The target is a class IV alcohol dehydrogenase from Bacillota.

Target sequence: MAANVFQVRPVLYYGVATAEVIEQCGAKKALVITDPFMKDSDLLTSILQRLSAKMDYRLFADIRPDPDVSLVARGTEALLAYSPDLVIAVGGGSTIDTAKSILYCVKQALPDREAIKFIAIPTTSGTGSEVTNFSIVTVDGKKLAIVDDQLVPDIAILDAAFTESVPPVVTADTGIDVLTHALEAYFSTQASNYTDALAEKAIELVFTYLPRTVKNGKDKEAREQMHDASCLAGMAFTNASLGINHSLAHALGGSFHIPHGRANALLLPGVIGYNAASPVVARRCFRLAGLLGLSPADQADGVRRLLAAVRILIGSIGIPGSLAQMNIEREAFFRELPAMCQAALDDKCTATNPVVPSSQELAILLTQVYTGLAPDEVA

Starting binder sequence: MSERKFIKKFKILLIALNALENGNDISGLEGNLDFKLDDDDSDDEKYQEVKFQVEIYKAIFEEYFVKKR

Predicted complex (target, then binder):
């Protein structure tokens, strides 16, 4: 029998100048992994100009969404050709995951090579990739999740200035990912006092600041709070895991190429309601409604008020209410439904869901997402 | 020496990839792999993991061992 474990591996820096933190690590050669947009940004350029007085650096700026094995291979070639003692990933989940994969593979294949310090600087407030132990890579057109503690960065720098250029649609989608991460960690069968503290704070921050961030991407306070929320939610779900909101979102994305955060948002009210059949989840909904200032009278009222708050939040940031509103054809949806249910049952996130689902129950949830009709709205 | 160890690992990965491509069991090779395959992974997931490693080993071989500095 193994002890229960809670772990946060990176040293987190926040509220400080990014260049100063990098300088303090004492590296001599840095490979900077980023995307073409960030490569040309004034913020990254000024940081690199300052760093050039203290260390040599080289850019690998080829990162694109949905990184595949060929991108990881090219980054590995760049790393080996340059032989850095520091890797700095500046970007979203795709950038950080690619850097994770490169370093992981080099360590596995060349274990006698000198260690390379890894700094992650997220430019989106969503994935929490800077603190997680997994990386997503596309192999032969299918996504592979690599899960290993060696993937976790040594240092994470939370500098919200990097997030100000994220468009409103992306801000909304990634912000709902933060909420979904925190809620599923909170309802997970692996939840603990440690992950609950992180999840509750992340939930409060998302409800308070996500609408402001979507409305004005230059709102510095809101950006800082959402960046913290993303990291807190990442720490929570890395330790507690997730649930069927993510399992169903993965299935939808596989069948209909729906953006991950968008799929999570559409599923979230239905999945909360489904899981609230568990008395543990109902009590946690009551607590969350209280924390959000919704003053629930009892557990059933707590579930109703939390669901209402979630629906209001999703609507306030411009996310459609149903899959039908996203132009997914009815016949195609129902044709794919059995396969989506099976994929969700097989998804690793399902194992930690507080309620063990049946294929029929998942089909009902997905059908409700397609129509946009909540169970209590059906006459 | 380090190259010899690398080539041994690379050969094992290539054998595993070929076995998976032909629908064959790789349980006898899993202890020799540098990464863990989850026992609950489907054959497709195992293929993806091995294929990923093979492609990266190709890149490392070319850049680190063939293109000497």
């Amino acid at each position: 029998m193994a002890a229960n474990v809670f772990q946060v591996r990176p040293v987190l820096y926040y509220g400080v100048a990014t260049a100063e933190v990098i300088e303090q690590c004492g590296a001599k050669k840095a490979l900077v992994i980023t995307d073409p947009f960030m490569k040309d940004s004034d913020l990254l350029t000024s940081i690199l100009q300052r760093l050039s007085a203290k260390m040599d650096y080289r850019l690998f700026a080829d990162i694109r969404p949905d990184p595949d094995v060929s991108l990881v291979a090219r980054g590995t070639e760049a790393l080996l050709a340059y032989s850095p003692d520091l890797v700095i990933a500046v970007g979203g989940g795709s950038t950080i995951d690619t850097a994770k994969s490169i370093l992981y593979c080099v360590k596995q294949a060349l274990p006698d090579r000198e260690a390379i310090k890894f700094i992650a600087i997220p430019t989106t407030s969503g994935t929490g990739s800077e603190v997680t132990n997994f990386s997503i890579v596309t192999v032969d057109g299918k996504k592979l999740a690599i899960v290993d503690d060696q993937l976790v960065p040594d240092i994470a720098i939370l500098d919200a200035a990097f997030t100000e250029s994220v468009p409103p649609v992306v801000t909304a989608d990634t912000g709902i990912d933060v909420l979904t991460h925190a809620l599923e960690a909170y309802f997970s069968t692996q939840a603990s006092n440690y992950t609950d503290a992180l999840a509750e704070k992340a939930i409060e921050l998302v409800f308070t600041y996500l609408p402001r961030t979507v409305k004005n991407g230059k709102d510095k306070e809101a950006r800082e709070q959402m960046h913290d929320a993303s990291c807190l939610a990442g720490m929570a779900f890395t330790n507690a895991s997730l649930g069927i909101n993510h399992s169903l979102a993965h299935a939808l994305g596989g069948s209909f190429h729906i953006p991950h955060g968008r799929a999570n948002a559409l599923l979230l009210p239905g999945v909360i309601g489904y899981n609230a059949a568990s008395p543990v989840v109902a009590r946690r909904c009551f607590r969350l409604a209280g924390l959000l200032g919704l003053s629930p009278a009892d557990q059933a009222d707590g579930v109703r008020r939390l669901l209402a708050a979630v629906r209001i939040l999703i609507g306030s940031i411009g996310i459609p209410g149903s899959l039908a509103q996203m132009n997914i054809e009815r016949e195609a949806f129902f044709r794919e439904l059995p396969a989506m249910c099976q994929a969700a049952l097989d998804d690793k996130c399902t194992a930690t869901n507080p309620v063990v689902p049946s294929s029929q129950e998942l089909a009902i949830l997905l059908t409700q997402v397609y129509t946009g009709l909540a169970p209590d709205e059906v006459a | 020496m380090s190259e010899r160890k690398f080539i041994k690992k690379f050969k094992i990965l290539l054998i595993a990839l070929n076995a998976l491509e032909n629908g064959n069991d790789i349980s006898g090779l899993e202890g020799n792999l540098d990464f863990k395959l989850d026992d609950d992974d489907s054959d497709d997931e195992k293929y993806q993991e091995v294929k990923f490693q093979v492609e990266i080993y190709k890149a490392i071989f070319e850049e680190y061992f063939v293109k000497k500095r």

All structures and outcomes here are computed predictions, judged at the binding interface, and none has been measured.

The starting binder is the first reference, and a variant with F6->D and K51->M scores far below it. In the reference, F6 in helix 1 rests on target A109, while K51 in helix 3 lies against target V139 and forms a salt bridge with D140. The variant has no reliably predicted pose. Putting a charge against a nonpolar patch and removing a salt bridge could each be costly, and their effects cannot be separated here.

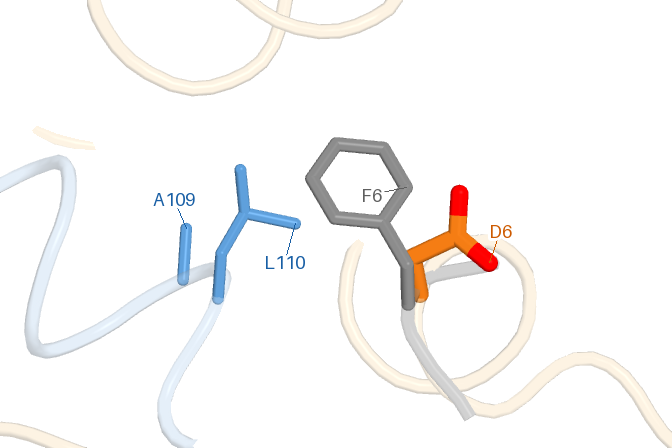
F6->D laid onto the reference pose near target A109 and L110, with the old side chain gray, the new one orange and target residues blue. These views use one predicted model apiece and draw its polar contacts as dashes; the text follows the consensus of the predictions, so the two can differ.

F35->I with E63->Q is expected to hurt. Loop residue F35 only grazes target Y104 and Q108, and isoleucine makes no lasting contact there. In helix 3, Q63 lies against target E77, L80 and A81 just as E63 does, and binder K36 gains a salt bridge to target D148. These small shifts do not clearly explain the drop, and both edits are discarded.

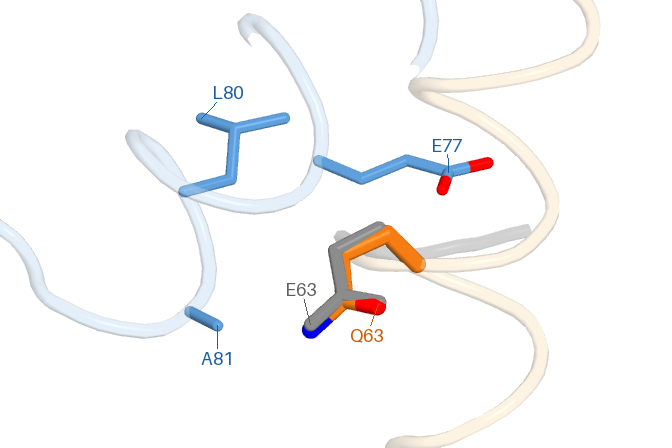
E63->Q beside target E77, L80 and A81.

On its own, I60->A scores far below the reference. I60 extends from helix 3 to target T76, L80 and L110, and with alanine in its place no dependable pose emerges. A methyl group probably cannot fill the hydrophobic space that the branched side chain occupies, which marks this position as an anchor. I60 stays.

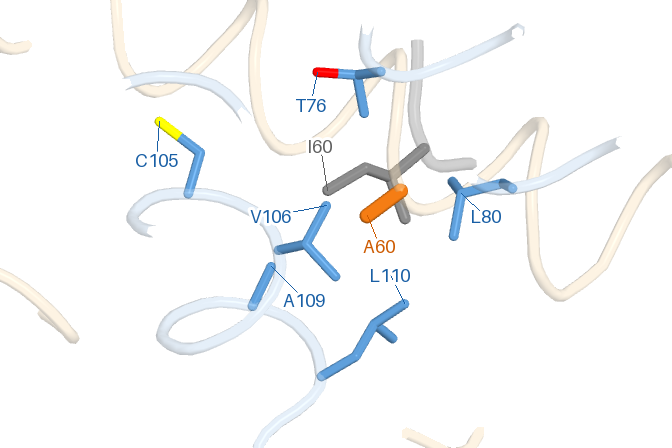
I60->A laid onto the reference pose, among target T76, L80, C105, V106, A109 and L110.

A variant carrying D38->Q and D41->F scores above the reference. Both sites are in the loop before helix 3. D38 hardly reaches target K348, whereas Q38 lies against target V147 and hydrogen-bonds to its backbone. Position 41 trades a salt bridge with K348 for nonpolar contact with target L144, and binder D40 and E45 take up K348, the latter through a salt bridge.

E45 also meets L144, while binder E49 and F52 lose it and Y47 loses its hydrogen bond to target D140. The loop appears to gain from engaging the target strand while K348 keeps an acidic partner, although neither edit can be credited alone. This variant becomes the reference.

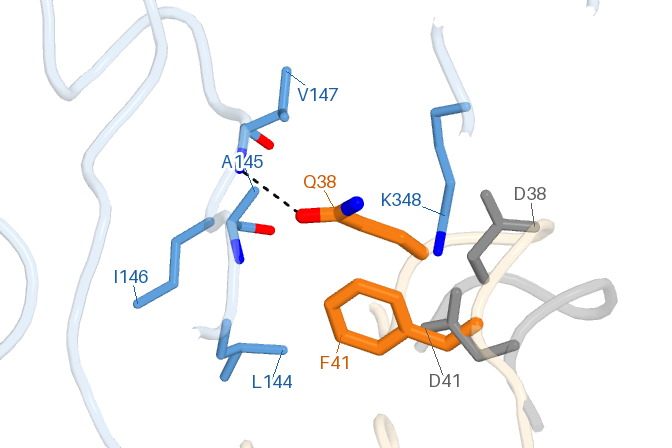
D38->Q and D41->F near target residues L144 to V147 and K348.

Q38->L together with Q48->L scores level with the reference. Leucine at 38 cannot make the side-chain hydrogen bond to target V147 and has no stable contact. In helix 3, Q48 hydrogen-bonds to the backbone of target V139 and K142 and touches V139 and L144; L48 simply rests against V139 and K142. Binder D40, F41 and E45 lose packing contacts, while Y47 and F52 gain interactions. Gains and losses may cancel, and the pair is not adopted.

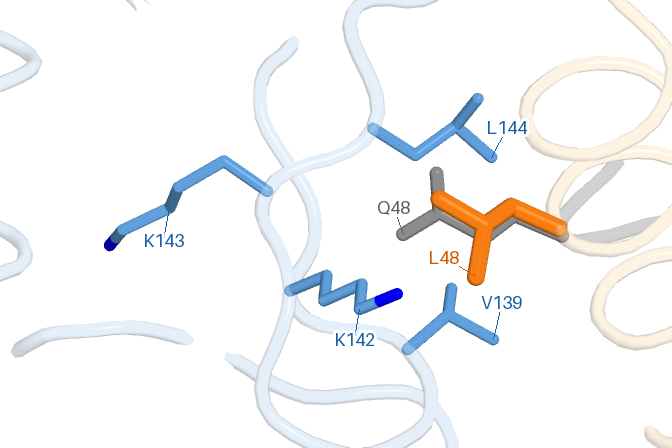
Q48->L beside target V139, K142, K143 and L144.

Pairing D44->E with Q48->L is expected to help. D44, in helix 3, only brushes target K142, but the longer glutamate lies along that lysine and forms a salt bridge with it. L48 again gives up the backbone hydrogen bonds, this time keeping contact with both V139 and L144. The extra reach at 44 is a plausible source of the gain, and leucine is chemically suited to its nonpolar neighbors, but neither edit is tested alone. Both enter the reference.

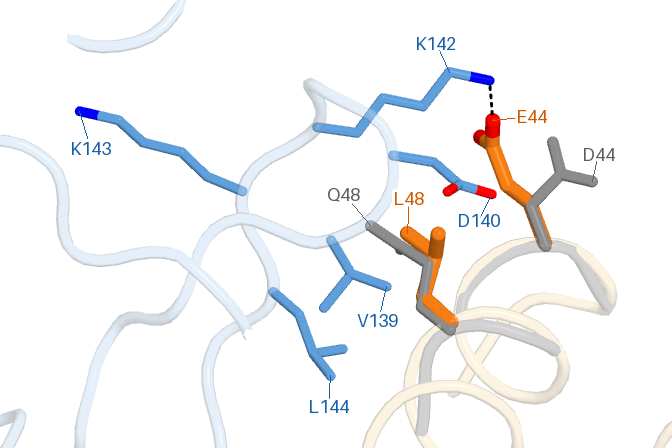
D44->E and Q48->L near target V139, D140, K142, K143 and L144.

The single edit D34->P scores above the reference. This loop position makes only glancing contact with target Q108 before and after, so the contacts do not account for the gain. Proline restricts the backbone and may steady the loop in a useful shape. It is carried forward.

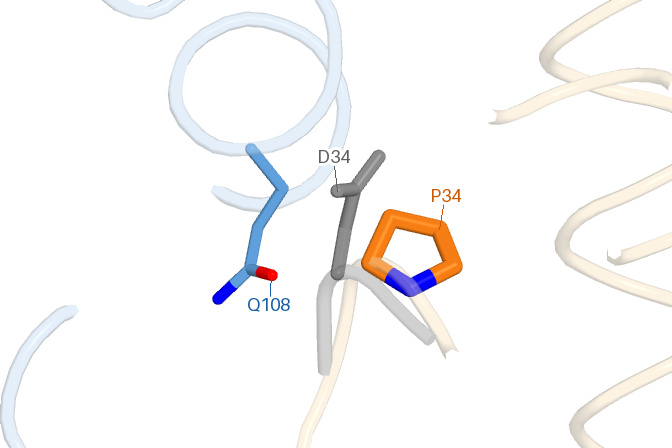
D34->P near target Q108.

With Y57->F and A59->T, both in helix 3, no appreciable change is expected. F57 rests on target A109 as the tyrosine does, suggesting that this contact needs no hydroxyl. T59 keeps the alanine's contacts with target A73 and E77 and adds T76. Binder F35, E45 and I60 also pick up contacts, while Y47 loses a hydrogen bond to target D140. The additions bring no net benefit, and the reference stands.

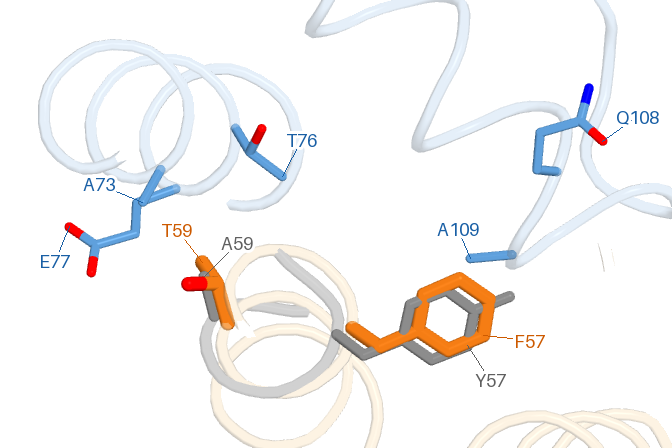
Y57->F and A59->T with target A73, T76, E77, Q108 and A109.

The combination of N24->D, Q53->M, A59->Y and Y64->R scores far below the reference. Loop position 24 stays clear of the target in either form. In helix 3, M53 settles against target Y104 and C105, which glutamine scarcely reaches, and the bulky Y59 keeps target A73 but loses E77.

Y64 covers target L80 and L110, whereas R64 keeps only L110 and brings a positive charge close to target R113. Binder F65 also loses L110, and binder E63 sits near the like-charged target E77. Poorer hydrophobic cover and charge repulsion at this end of the helix could explain the fall, though no single edit is isolated. All four are dropped.

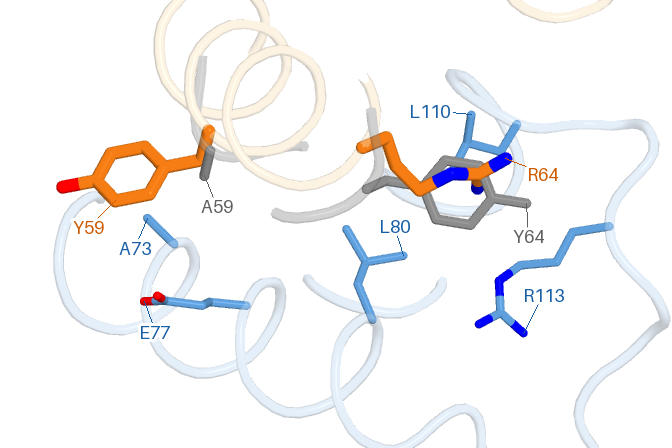
A59->Y and Y64->R near target A73, E77, L80, L110 and R113.

Y47->F plus F52->W, both in helix 3, is expected to hurt. Without its hydroxyl, residue 47 loses the hydrogen bond to target D140 and has no persistent contact. F52 occupies a hydrophobic pocket formed by target V69, V72, C105, V137 and I146. Tryptophan adds S101 and V139 but loses V72, and binder L48 comes off target L144. The larger ring may fit the pocket less well. That seems the likelier cause, since the Y47 hydrogen bond also disappears in variants that fare better, but it remains an inference. Neither edit is kept.

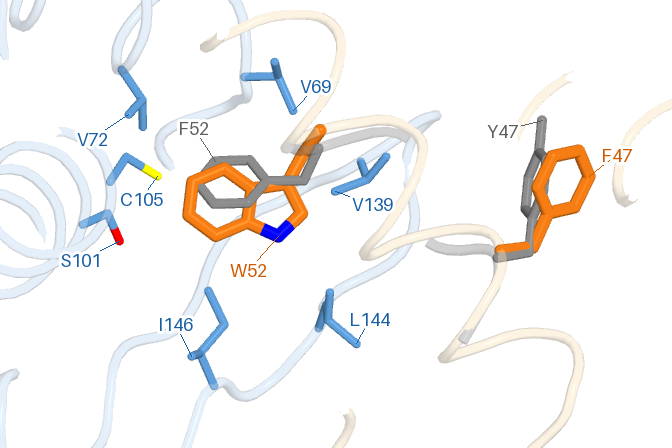
Y47->F and F52->W, with target V69, V72, S101, C105, V139, L144 and I146.

A variant combining A19->E, Q53->M, Y57->F and K68->R scores above the reference. Position 19, in helix 1, has no regular contact with the target before or after. M53 again lies against target Y104 and C105, and F57 stays on A109. Near the binder's C terminus, K68 hydrogen-bonds to target S83 and the backbone of L80, while R68 merely skims S83.

Elsewhere, binder K5 gains a salt bridge with target D112, E49 reaches target I146 and F52 reaches V139, while Y47 loses its bond to D140 and K51 leaves V139. Methionine's flexible, nonpolar chain is a reasonable match for Y104 and C105, but it also appears in the earlier variant that falls steeply, so the credit belongs to the set. All four edits pass into the reference.

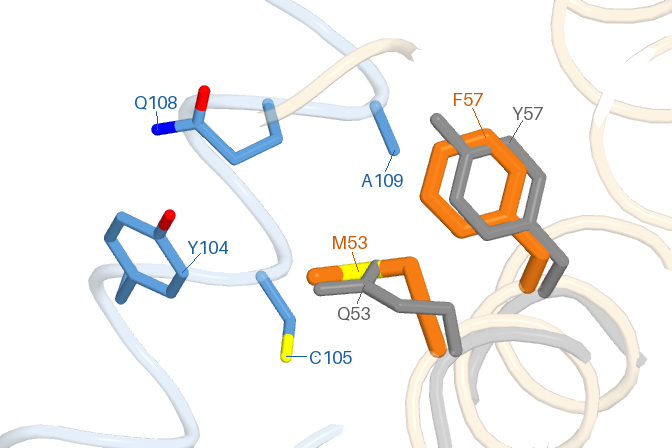
Q53->M and Y57->F beside target Y104, C105, Q108 and A109.

A59->T by itself scores about the same as the reference. Threonine again adds target T76 to the contacts with A73 and E77, and binder E63 lies close to the like charge of E77. The position evidently has room for a slightly larger side chain without profiting from it, so alanine remains.

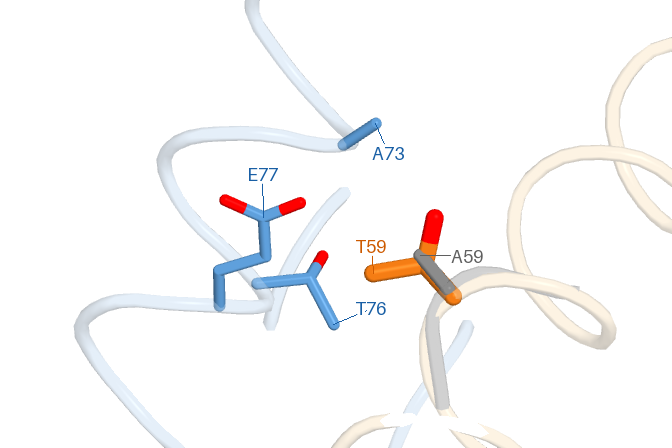
A59->T beside target A73, T76 and E77.

E49->L with A59->T is expected neither to help nor to hurt. In helix 3, L49 touches target L144 and I146 as the glutamate does, and T59 makes the same contacts as before. Binder M53 shifts from target Y104 to Q108, I56 loses T76, and D40 loses a backbone hydrogen bond to K348. Glutamate's methylene groups may already supply the packing that is useful at 49. The reference is unchanged.

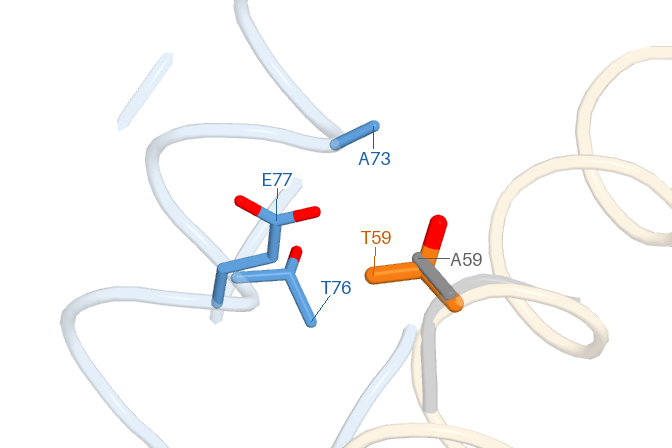
A59->T, in the variant that also carries E49->L, with target A73, T76 and E77.

K9->R and E55->F together score on a par with the reference. In helix 1, K9 hydrogen-bonds to the backbone of target Q108; arginine retains that bond, adds one to the A109 backbone and touches P111. F55, in helix 3, extends the glutamate's contact with target V69 to A73. Binder F35 gains target Q108, but the K5 salt bridge with D112 goes, as does the packing of E49 on I146 and I56 on T76. These losses may offset the gains, and the edits are left out.

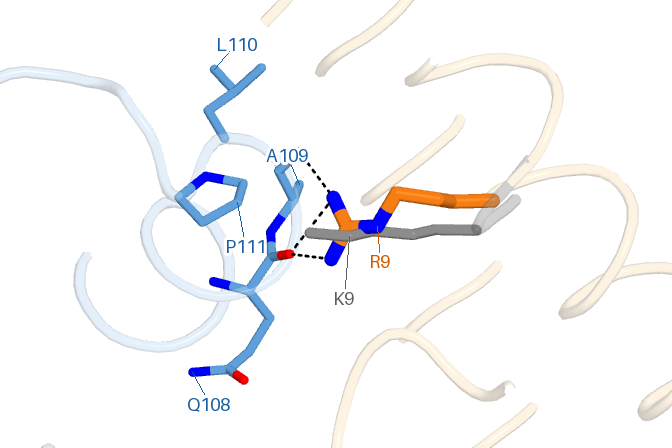
K9->R near target Q108, A109, L110 and P111.

The best design overall carries A19->E, D34->P, D38->Q, D41->F, D44->E, Q48->L, Q53->M, Y57->F and K68->R. It scores far above the starting binder, and its interface is predicted with confidence.

Final binder sequence: MSERKFIKKFKILLIALNELENGNDISGLEGNLPFKLQDDFSDEEKYLEVKFMVEIFKAIFEEYFVKRR

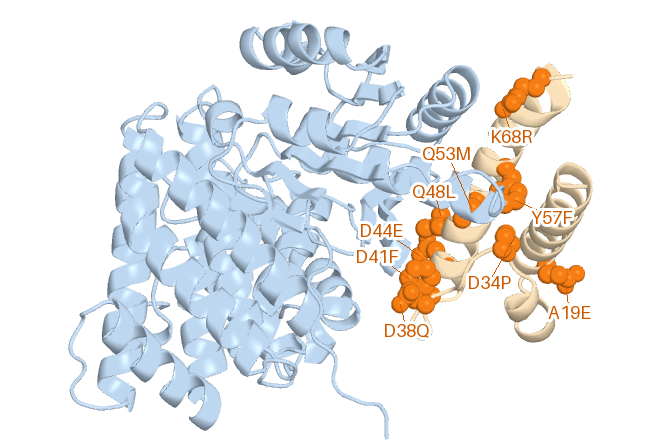
The final complex, with the target pale blue, the binder pale orange and side chains that differ from the start shown as orange spheres.

For this target, the predictions favor a binder whose helix 3 presents a long hydrophobic face. Binder position 60 needs a substantial aliphatic side chain such as isoleucine against target T76, L80 and L110, and phenylalanine suits position 52 in the pocket around target V69, V72, C105, V137 and I146. Binder L48, M53 and I56 fill out this face, with aromatic rings at 6 and 57 over target A109 and at 64 and 65 over L110. Alanine or threonine serves at 59.

Around that core, the favored design places acidic residues at 44 and 45 for target K142 and K348, and lysines at 5 and 51 for target D112 and D140. Its loop has proline at 34, glutamine at 38 against target V147 and phenylalanine at 41 against L144. The clearest edit to avoid is shrinking I60 to alanine. On evidence from combined edits only, the predictions also argue against a charge at 6, removing the lysine at 51, tryptophan at 52, a bulky ring at 59 and a positive charge at 64 near target R113.